Editing a minibinder against ribosome-binding factor A

The target is bacterial ribosome-binding factor A.

Target sequence: MNQRNHRLSELIYREIGSIILTEMRDPRFKDLTITGVKLNDDLSYAKVYFTIPDHTKIKETAKALNHAQGFFRSKIGERIDIKYIPQIKFYFDESQQNADKIEQIFREIHSEKLNS

Starting binder sequence: SEELLRAFREVFERNGEDPEEARRIFVNLLMADEEDLEDIAEVFSKPEVREVIREAFRRLQAMR

The two are predicted to dock like this:
Amino acid sequence: MNQRNHRLSELIYREIGSIILTEMRDPRFKDLTITGVKLNDDLSYAKVYFTIPDHTKIKETAKALNHAQGFFRSKIGERIDIKYIPQIKFYFDESQQNADKIEQIFREIHSEKLNS
Amino acid sequence: SEELLRAFREVFERNGEDPEEARRIFVNLLMADEEDLEDIAEVFSKPEVREVIREAFRRLQAMR
Repeated sequence: MNQRNHRLSELIYREIGSIILTEMRDPRFKDLTITGVKLNDDLSYAKVYFTIPDHTKIKETAKALNHAQGFFRSKIGERIDIKYIPQIKFYFDESQQNADKIEQIFREIHSEKLNS
Repeated sequence: SEELLRAFREVFERNGEDPEEARRIFVNLLMADEEDLEDIAEVFSKPEVREVIREAFRRLQAMR
């Protein structure tokens, strides 16, 4: 991992957090915390990790965030002076959870699949 | 399953990916539908990593 990738991921992390806090009106994002950003090897994607307190909202929140990729890329282009803005994909970050909560997430996901 | 996650993590590690990220991606595959799968897989450049993501998804779907 080189220093340029690390610096760009830090800039994207700060800007996405700021955009969510100051420019998003979607109530699904009000309790959202961005926990990290990792760039892929060729810098074509930024993997953005998030968490929320209400675990029943994880899937819906991830879907809404990913549908808003264009909005985030547009705002990053206004704020960061880079020639090529990576595509952005949002992922739930389970590392903020203890083992009991992770097991509950698994049960909720499996229950939803059984009902579908 | 723990066995599937262990195998998944091993593929990430031998391709130079972060094992912590492997677990994060695995949890996201549990929540994914087919629409989400390629969005998850395409962000990784290594072919073996992309393939294990798709394989894990298929196995997780079969578990119901």

All structures and binding outcomes here are computer predictions, not measurements.

1. Q: Does the binder edit Q61R affect binding to the target? A: It doesn't appear to: predicted binding is about the same. Neither side chain makes a lasting target contact from this spot in helix 4. The starting design remains the current lead.

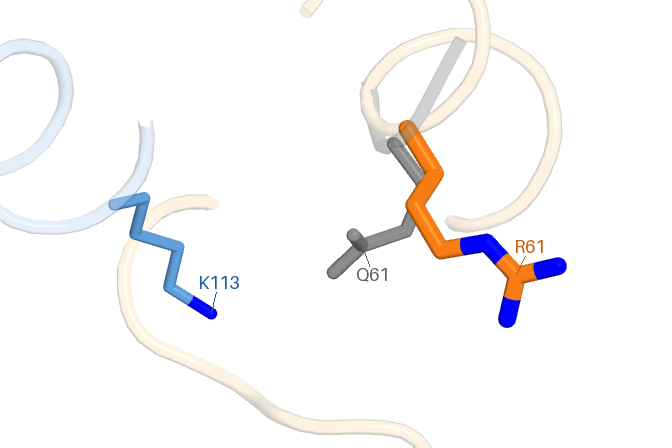
Q61R near target K113, with the old side chain gray, the new one orange and target residues blue. Each close-up shows one of several predicted models, with close polar atoms joined by dashes; some don't hold up in repeat predictions, and the text doesn't count them.

2. Q: Would E21D, N28Q and V43R together be a gain or a loss? A: A large predicted loss. In helix 2, E21 forms a salt bridge with target K47, and N28 hydrogen-bonds to the backbone of target F92. In helix 3, V43 nestles among target Y45, K47, K89 and Y91. Arginine may clash with those lysines, but the variant cannot be placed reliably and no edit is isolated.

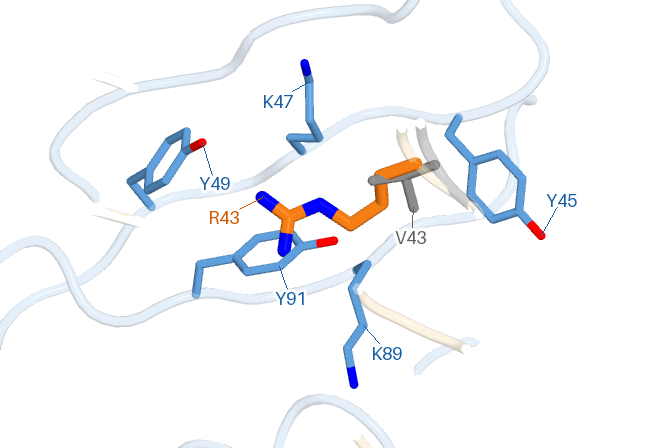
V43R, overlaid on the earlier pose, with target Y45, K47, Y49, K89 and Y91.

3. Q: Is I40A something I'd regret ordering? A: Probably; predicted binding gets worse. I40, in helix 3, rests against target Y91, which alanine only grazes. A new salt bridge from binder D33 to target K63 apparently does not make up for this.

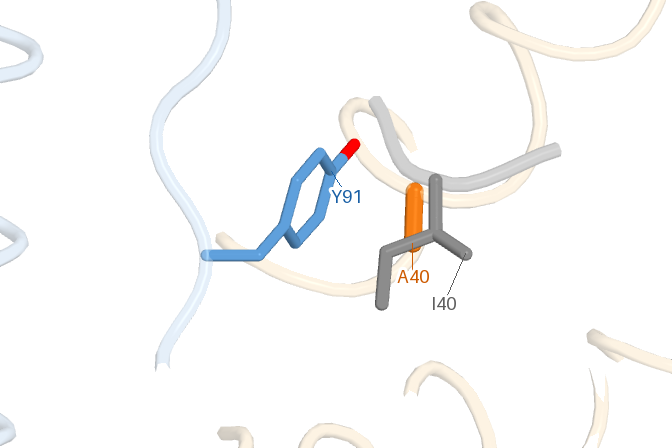
I40A beside target Y91.

4. Q: Would E42D count as affinity maturation? A: No, predicted affinity stays about flat. E42, in helix 3, lies against target Y45 and hydrogen-bonds to it. The shorter aspartate hardly reaches that ring, which suggests the contact contributes little.

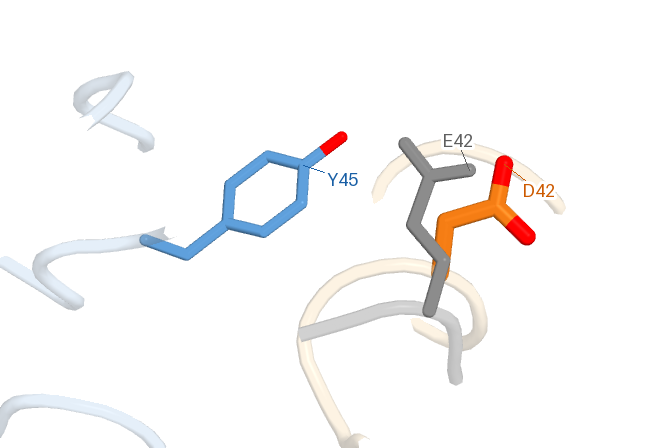
E42D beside target Y45.

5. Q: Do R23N, E35G and F44L compromise recognition of the target? A: Yes, predicted recognition is badly compromised. R23 in helix 2 has no stable target contact, E35 in helix 3 brushes target K63, and loop residue F44 leans on target K47. Glycine may destabilize the helix, or leucine may fill the aromatic ring's space poorly. With no dependable model of the complex, the cause stays open.

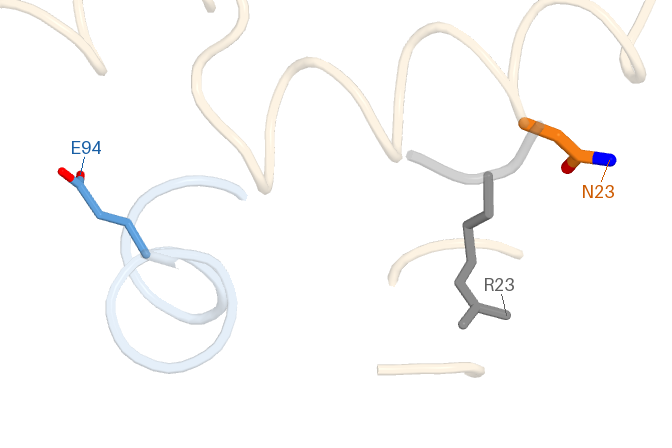
R23N near target E94.

6. Q: Could I25V cost the binder some of its grip? A: Yes, the predicted grip loosens. I25, in helix 2, lightly touches target Y49 and Y91, and valine loses even that. The extra carbon may help fill the interface or support neighbouring binder side chains.

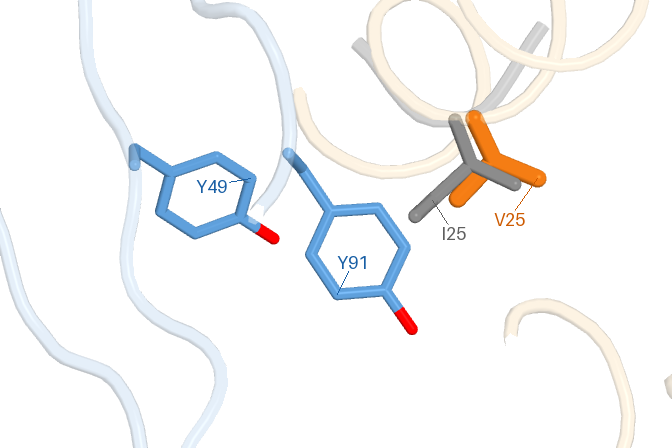
I25V with target Y49 and Y91.

7. Q: Does E21Q affect how the binder binds? A: It seems to: predicted binding weakens sharply. E21 pairs with target K47 and hydrogen-bonds to target Y49, whereas the variant finds no convincing placement. Glutamine is nearly the same size but neutral, so this lone edit points to the negative charge as essential.

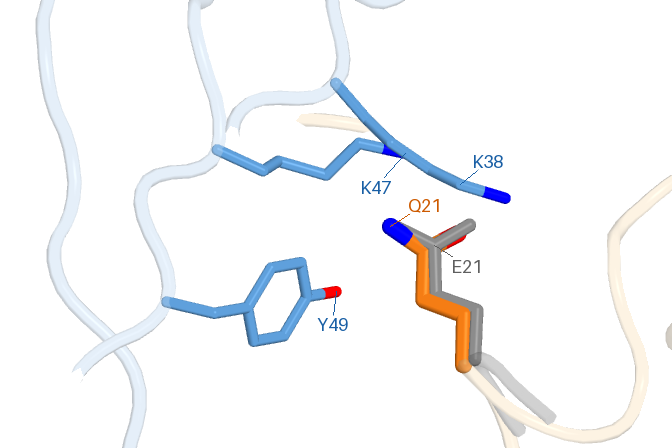
E21Q, overlaid on the earlier pose, with target K38, K47 and Y49.

8. Q: Would V43M, L60D and R64W be a gain or a loss? A: A large loss is predicted. Methionine may crowd the space V43 occupies among the target's tyrosines and lysines. L60, in helix 4, has no lasting target contact, though aspartate could disturb the binder's fold. Terminal R64 only skims target H110, K113 and L114. The variant's placement is too uncertain to separate these effects.

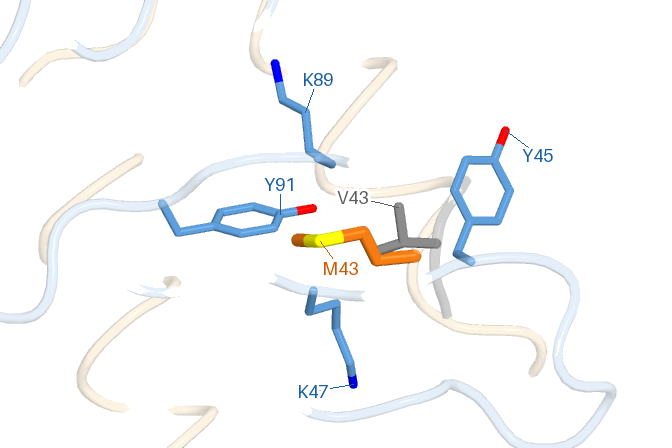
V43M, overlaid on the earlier pose, with target Y45, K47, K89 and Y91.

9. Q: Would I regret ordering E21W with E42L? A: Probably; predicted binding gets far worse. No trustworthy arrangement emerges. Tryptophan removes the charge facing target K47, and leucine cannot keep the side-chain hydrogen bond to target Y45. Trials 4 and 7 make position 21 the likelier cause.

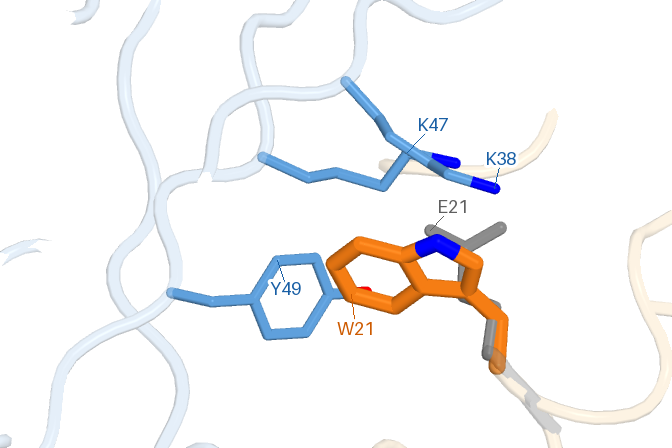
E21W, overlaid on the earlier pose, with target K38, K47 and Y49.

10. Q: Would I40A with E42R mature affinity? A: No, the pair erodes predicted affinity. Alanine again nearly loses target Y91, while arginine lies against target Y45 without glutamate's hydrogen bond. Binder D33 gains target K63 and binder R64 gains target H110. I40A also fared worse alone, so E42R need not be responsible.

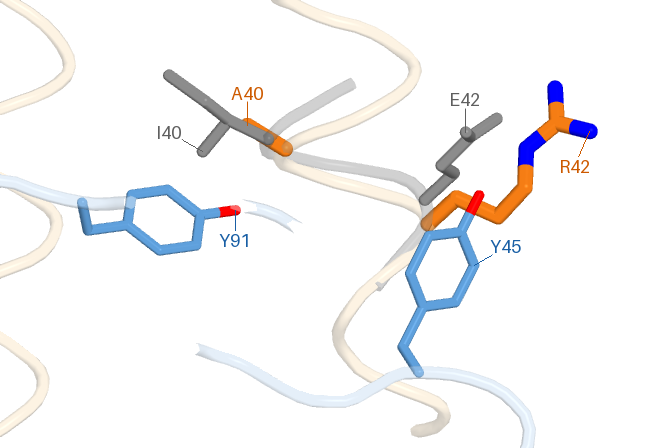
E42R and I40A with target Y45 and Y91.

11. Q: Does Q61E compromise recognition? A: No, predicted recognition improves. Position 61 still makes no lasting target contact. Elsewhere, binder S1 and M63 meet target F106 as binder L30 leaves it, and binder F26 meets target I102. Distant attraction to target K113 is possible, but arginine here did no harm and the contacts give no clear explanation. This variant becomes the current lead.

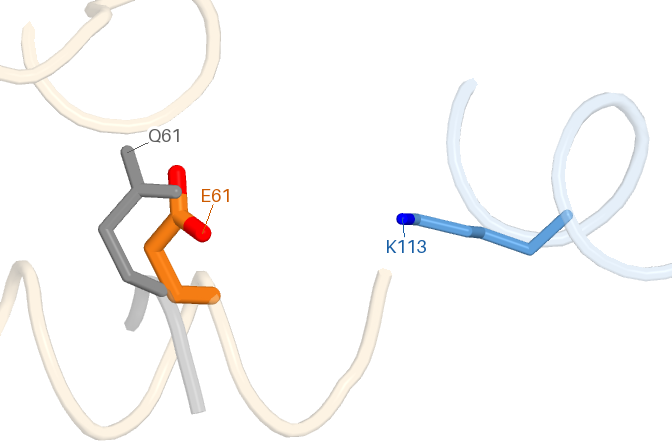
Q61E near target K113.

12. Q: Could L30M, V43S and S45N loosen the grip? A: No, the predicted grip tightens. In helix 2, M30 trades leucine's contacts with target I105 and I109 for target F106 and a backbone hydrogen bond with target H110. S43 gives up valine's contact with target K89 but hydrogen-bonds to target K47. In the following loop, S45 only brushed target D41, whereas N45 hydrogen-bonds to target N40, D42 and the D41 backbone.

Binder R23 also gains a salt bridge to target E94. Small polar side chains at 43 and 45 plausibly suit this polar patch, though credit cannot be divided. All three edits join the current lead.

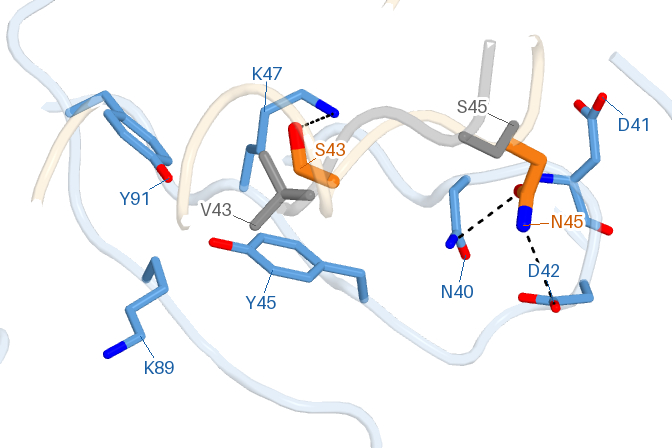
V43S and S45N with target N40, D41, D42, Y45, K47, K89 and Y91.

13. Q: Do S1M and E21D affect binding? A: They seem to: predicted binding weakens. At the previously unengaged N-terminus, methionine reaches target I102, E103 and F106. D21 keeps the hydrogen bond to target Y49 but loses the salt bridge to target K47, and binder S43 loses its backbone hydrogen bond to that lysine. The shorter acid may unsettle this cluster.

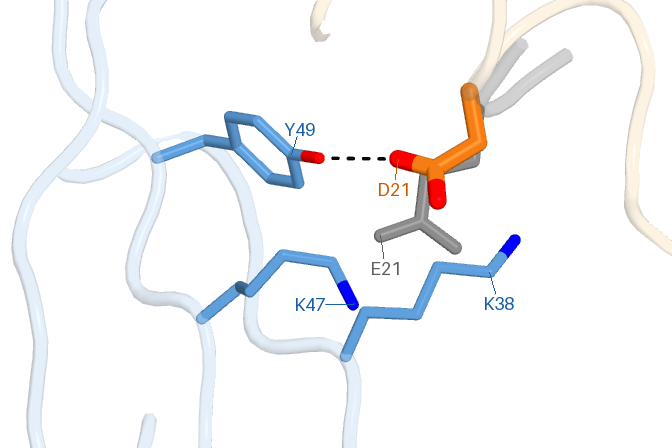
E21D with target K38, K47 and Y49.

14. Q: Would S1M, E21D and K46R be a gain or a loss? A: A predicted loss. M1 again meets the target helix around F106, and here D21 keeps its salt bridge to target K47. However, R46 drops the salt bridge that lysine made from this loop to target D41, and binder S43 and N45 each lose a hydrogen bond. Keeping the charge at 21 is apparently not enough.

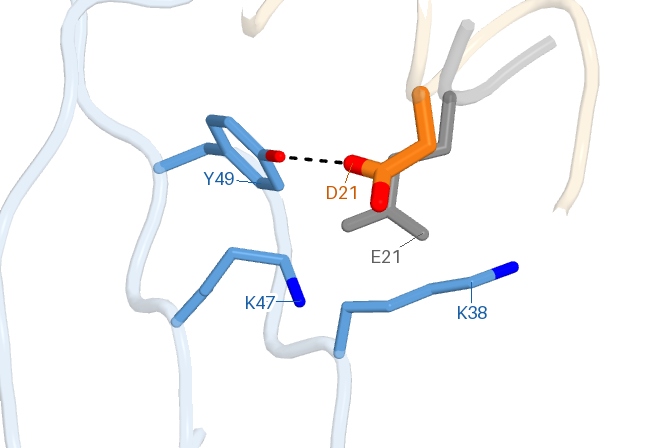
E21D beside target K38, K47 and Y49.

15. Q: Is the combination of S1M, E21D and I40A one I'd regret ordering? A: Probably; predicted binding declines. D21 retains only its hydrogen bond to target Y49, A40 scarcely reaches target Y91, and the backbone bond from binder S43 to target K47 goes again. New contacts from binder M1, F26 and M30 to target I102 do not appear to compensate.

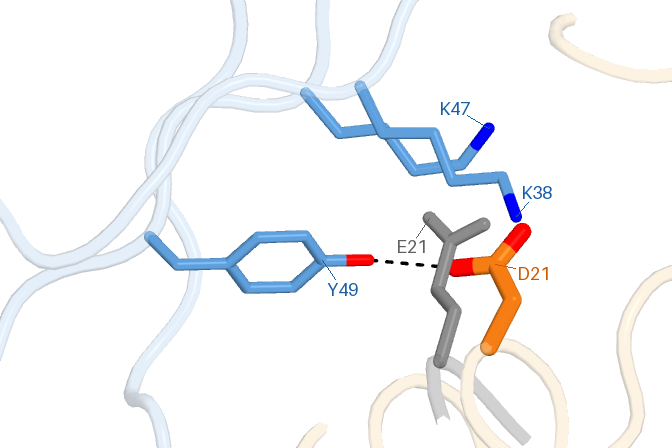
E21D among target K38, K47 and Y49.

16. Q: Would E21D with E42R be affinity-maturing? A: No, predicted affinity falls. Either residue at 42 merely grazes target Y45. D21 holds its bonds to target K47 and Y49, yet binder S43 and N45 lose hydrogen bonds to target K47 and D41. E21D is common to trials 13 through 16, suggesting that glutamate's length matters, although it is never tested alone.

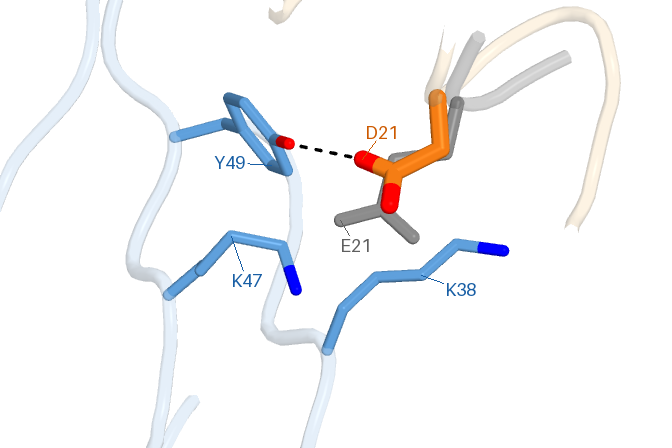
E21D near target K38, K47 and Y49.

17. Q: Does I40A compromise recognition in the current lead? A: No, predicted recognition is essentially unaffected. Contact with target Y91 fades as in trial 3, but binder D36 now forms a salt bridge with target K89. That bridge, or the polar contacts added in trial 12, may cushion the loss. The edit is not kept.

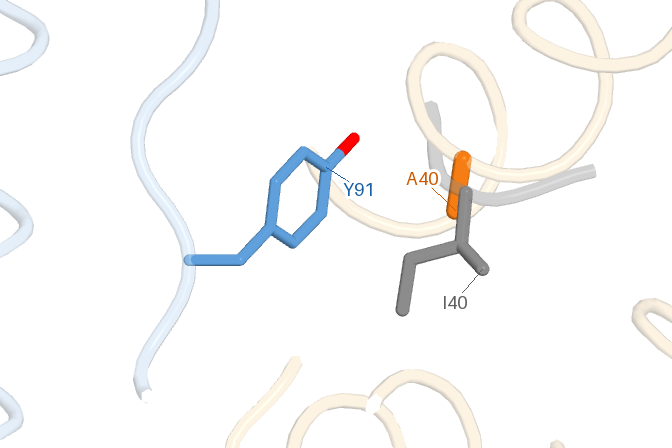
I40A next to target Y91.

18. Q: Could D39E and I40T cost some grip? A: No, the grip is predicted to tighten. In helix 3, E39 preserves aspartate's salt bridge to target K89 and backbone hydrogen bond with target Y45. T40 stays against target Y91 and adds a hydrogen bond, while binder I25 settles onto the same ring. Threonine's methyl and hydroxyl plausibly suit a tyrosine, but neither edit is isolated. Both are kept.

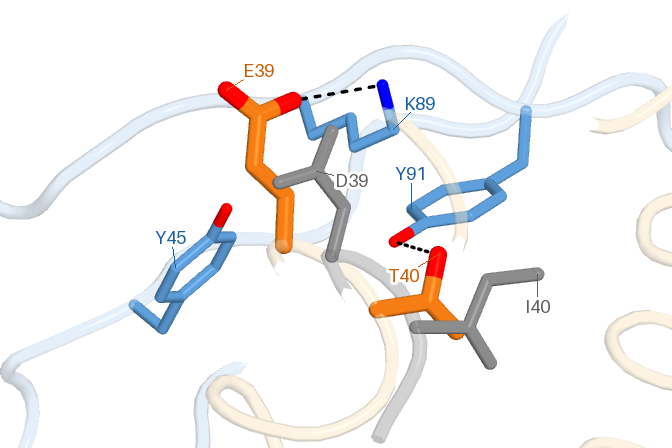
D39E and I40T with target Y45, K89 and Y91.

The best design overall carries L30M, D39E, I40T, V43S, S45N and Q61E, and is predicted to bind far better than the starting binder.

Final sequence: SEELLRAFREVFERNGEDPEEARRIFVNLMMADEEDLEETAESFNKPEVREVIREAFRRLEAMR

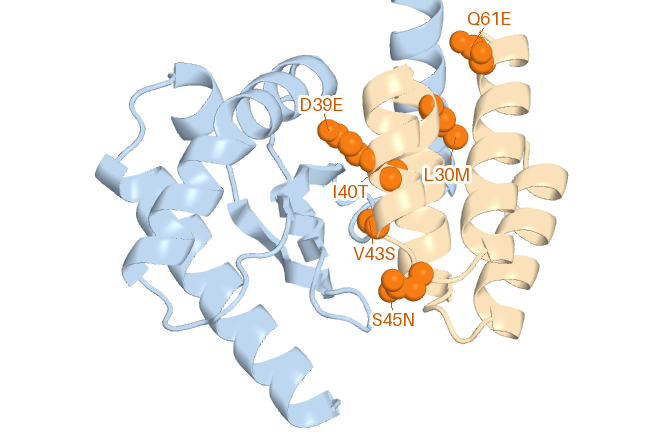
The final complex, with the target pale blue, the binder pale orange and side chains changed from the start as orange spheres.

What the predictions favor is a binder that complements the lysines and tyrosines on the target's strands. The clearest need is glutamate at binder position 21, facing target K47 and Y49. In the final model, binder acids at 18, 36 and 39 also pair with target K38 and K89. Around target Y91, the predictions favor isoleucine at 25 and, alongside E39, threonine at 40.

Near target K47 and the loop from N40 to D42, they favor small hydrogen-bonding residues at binder positions 43 and 45, with K46 facing target D41. Binder N28 bonds to the backbone of target F92, and methionines at 30 and 31 cover hydrophobic target I58, F92, F106 and I109, though none of these is tested alone. Glutamate at 61 helps without a direct contact, while position 42 tolerates aspartate.

Avoid neutralizing E21 or trimming I25. Shortening E21 and enlarging position 43 look risky too, although that evidence comes only from combined edits. Alanine at 40 is neutral at best.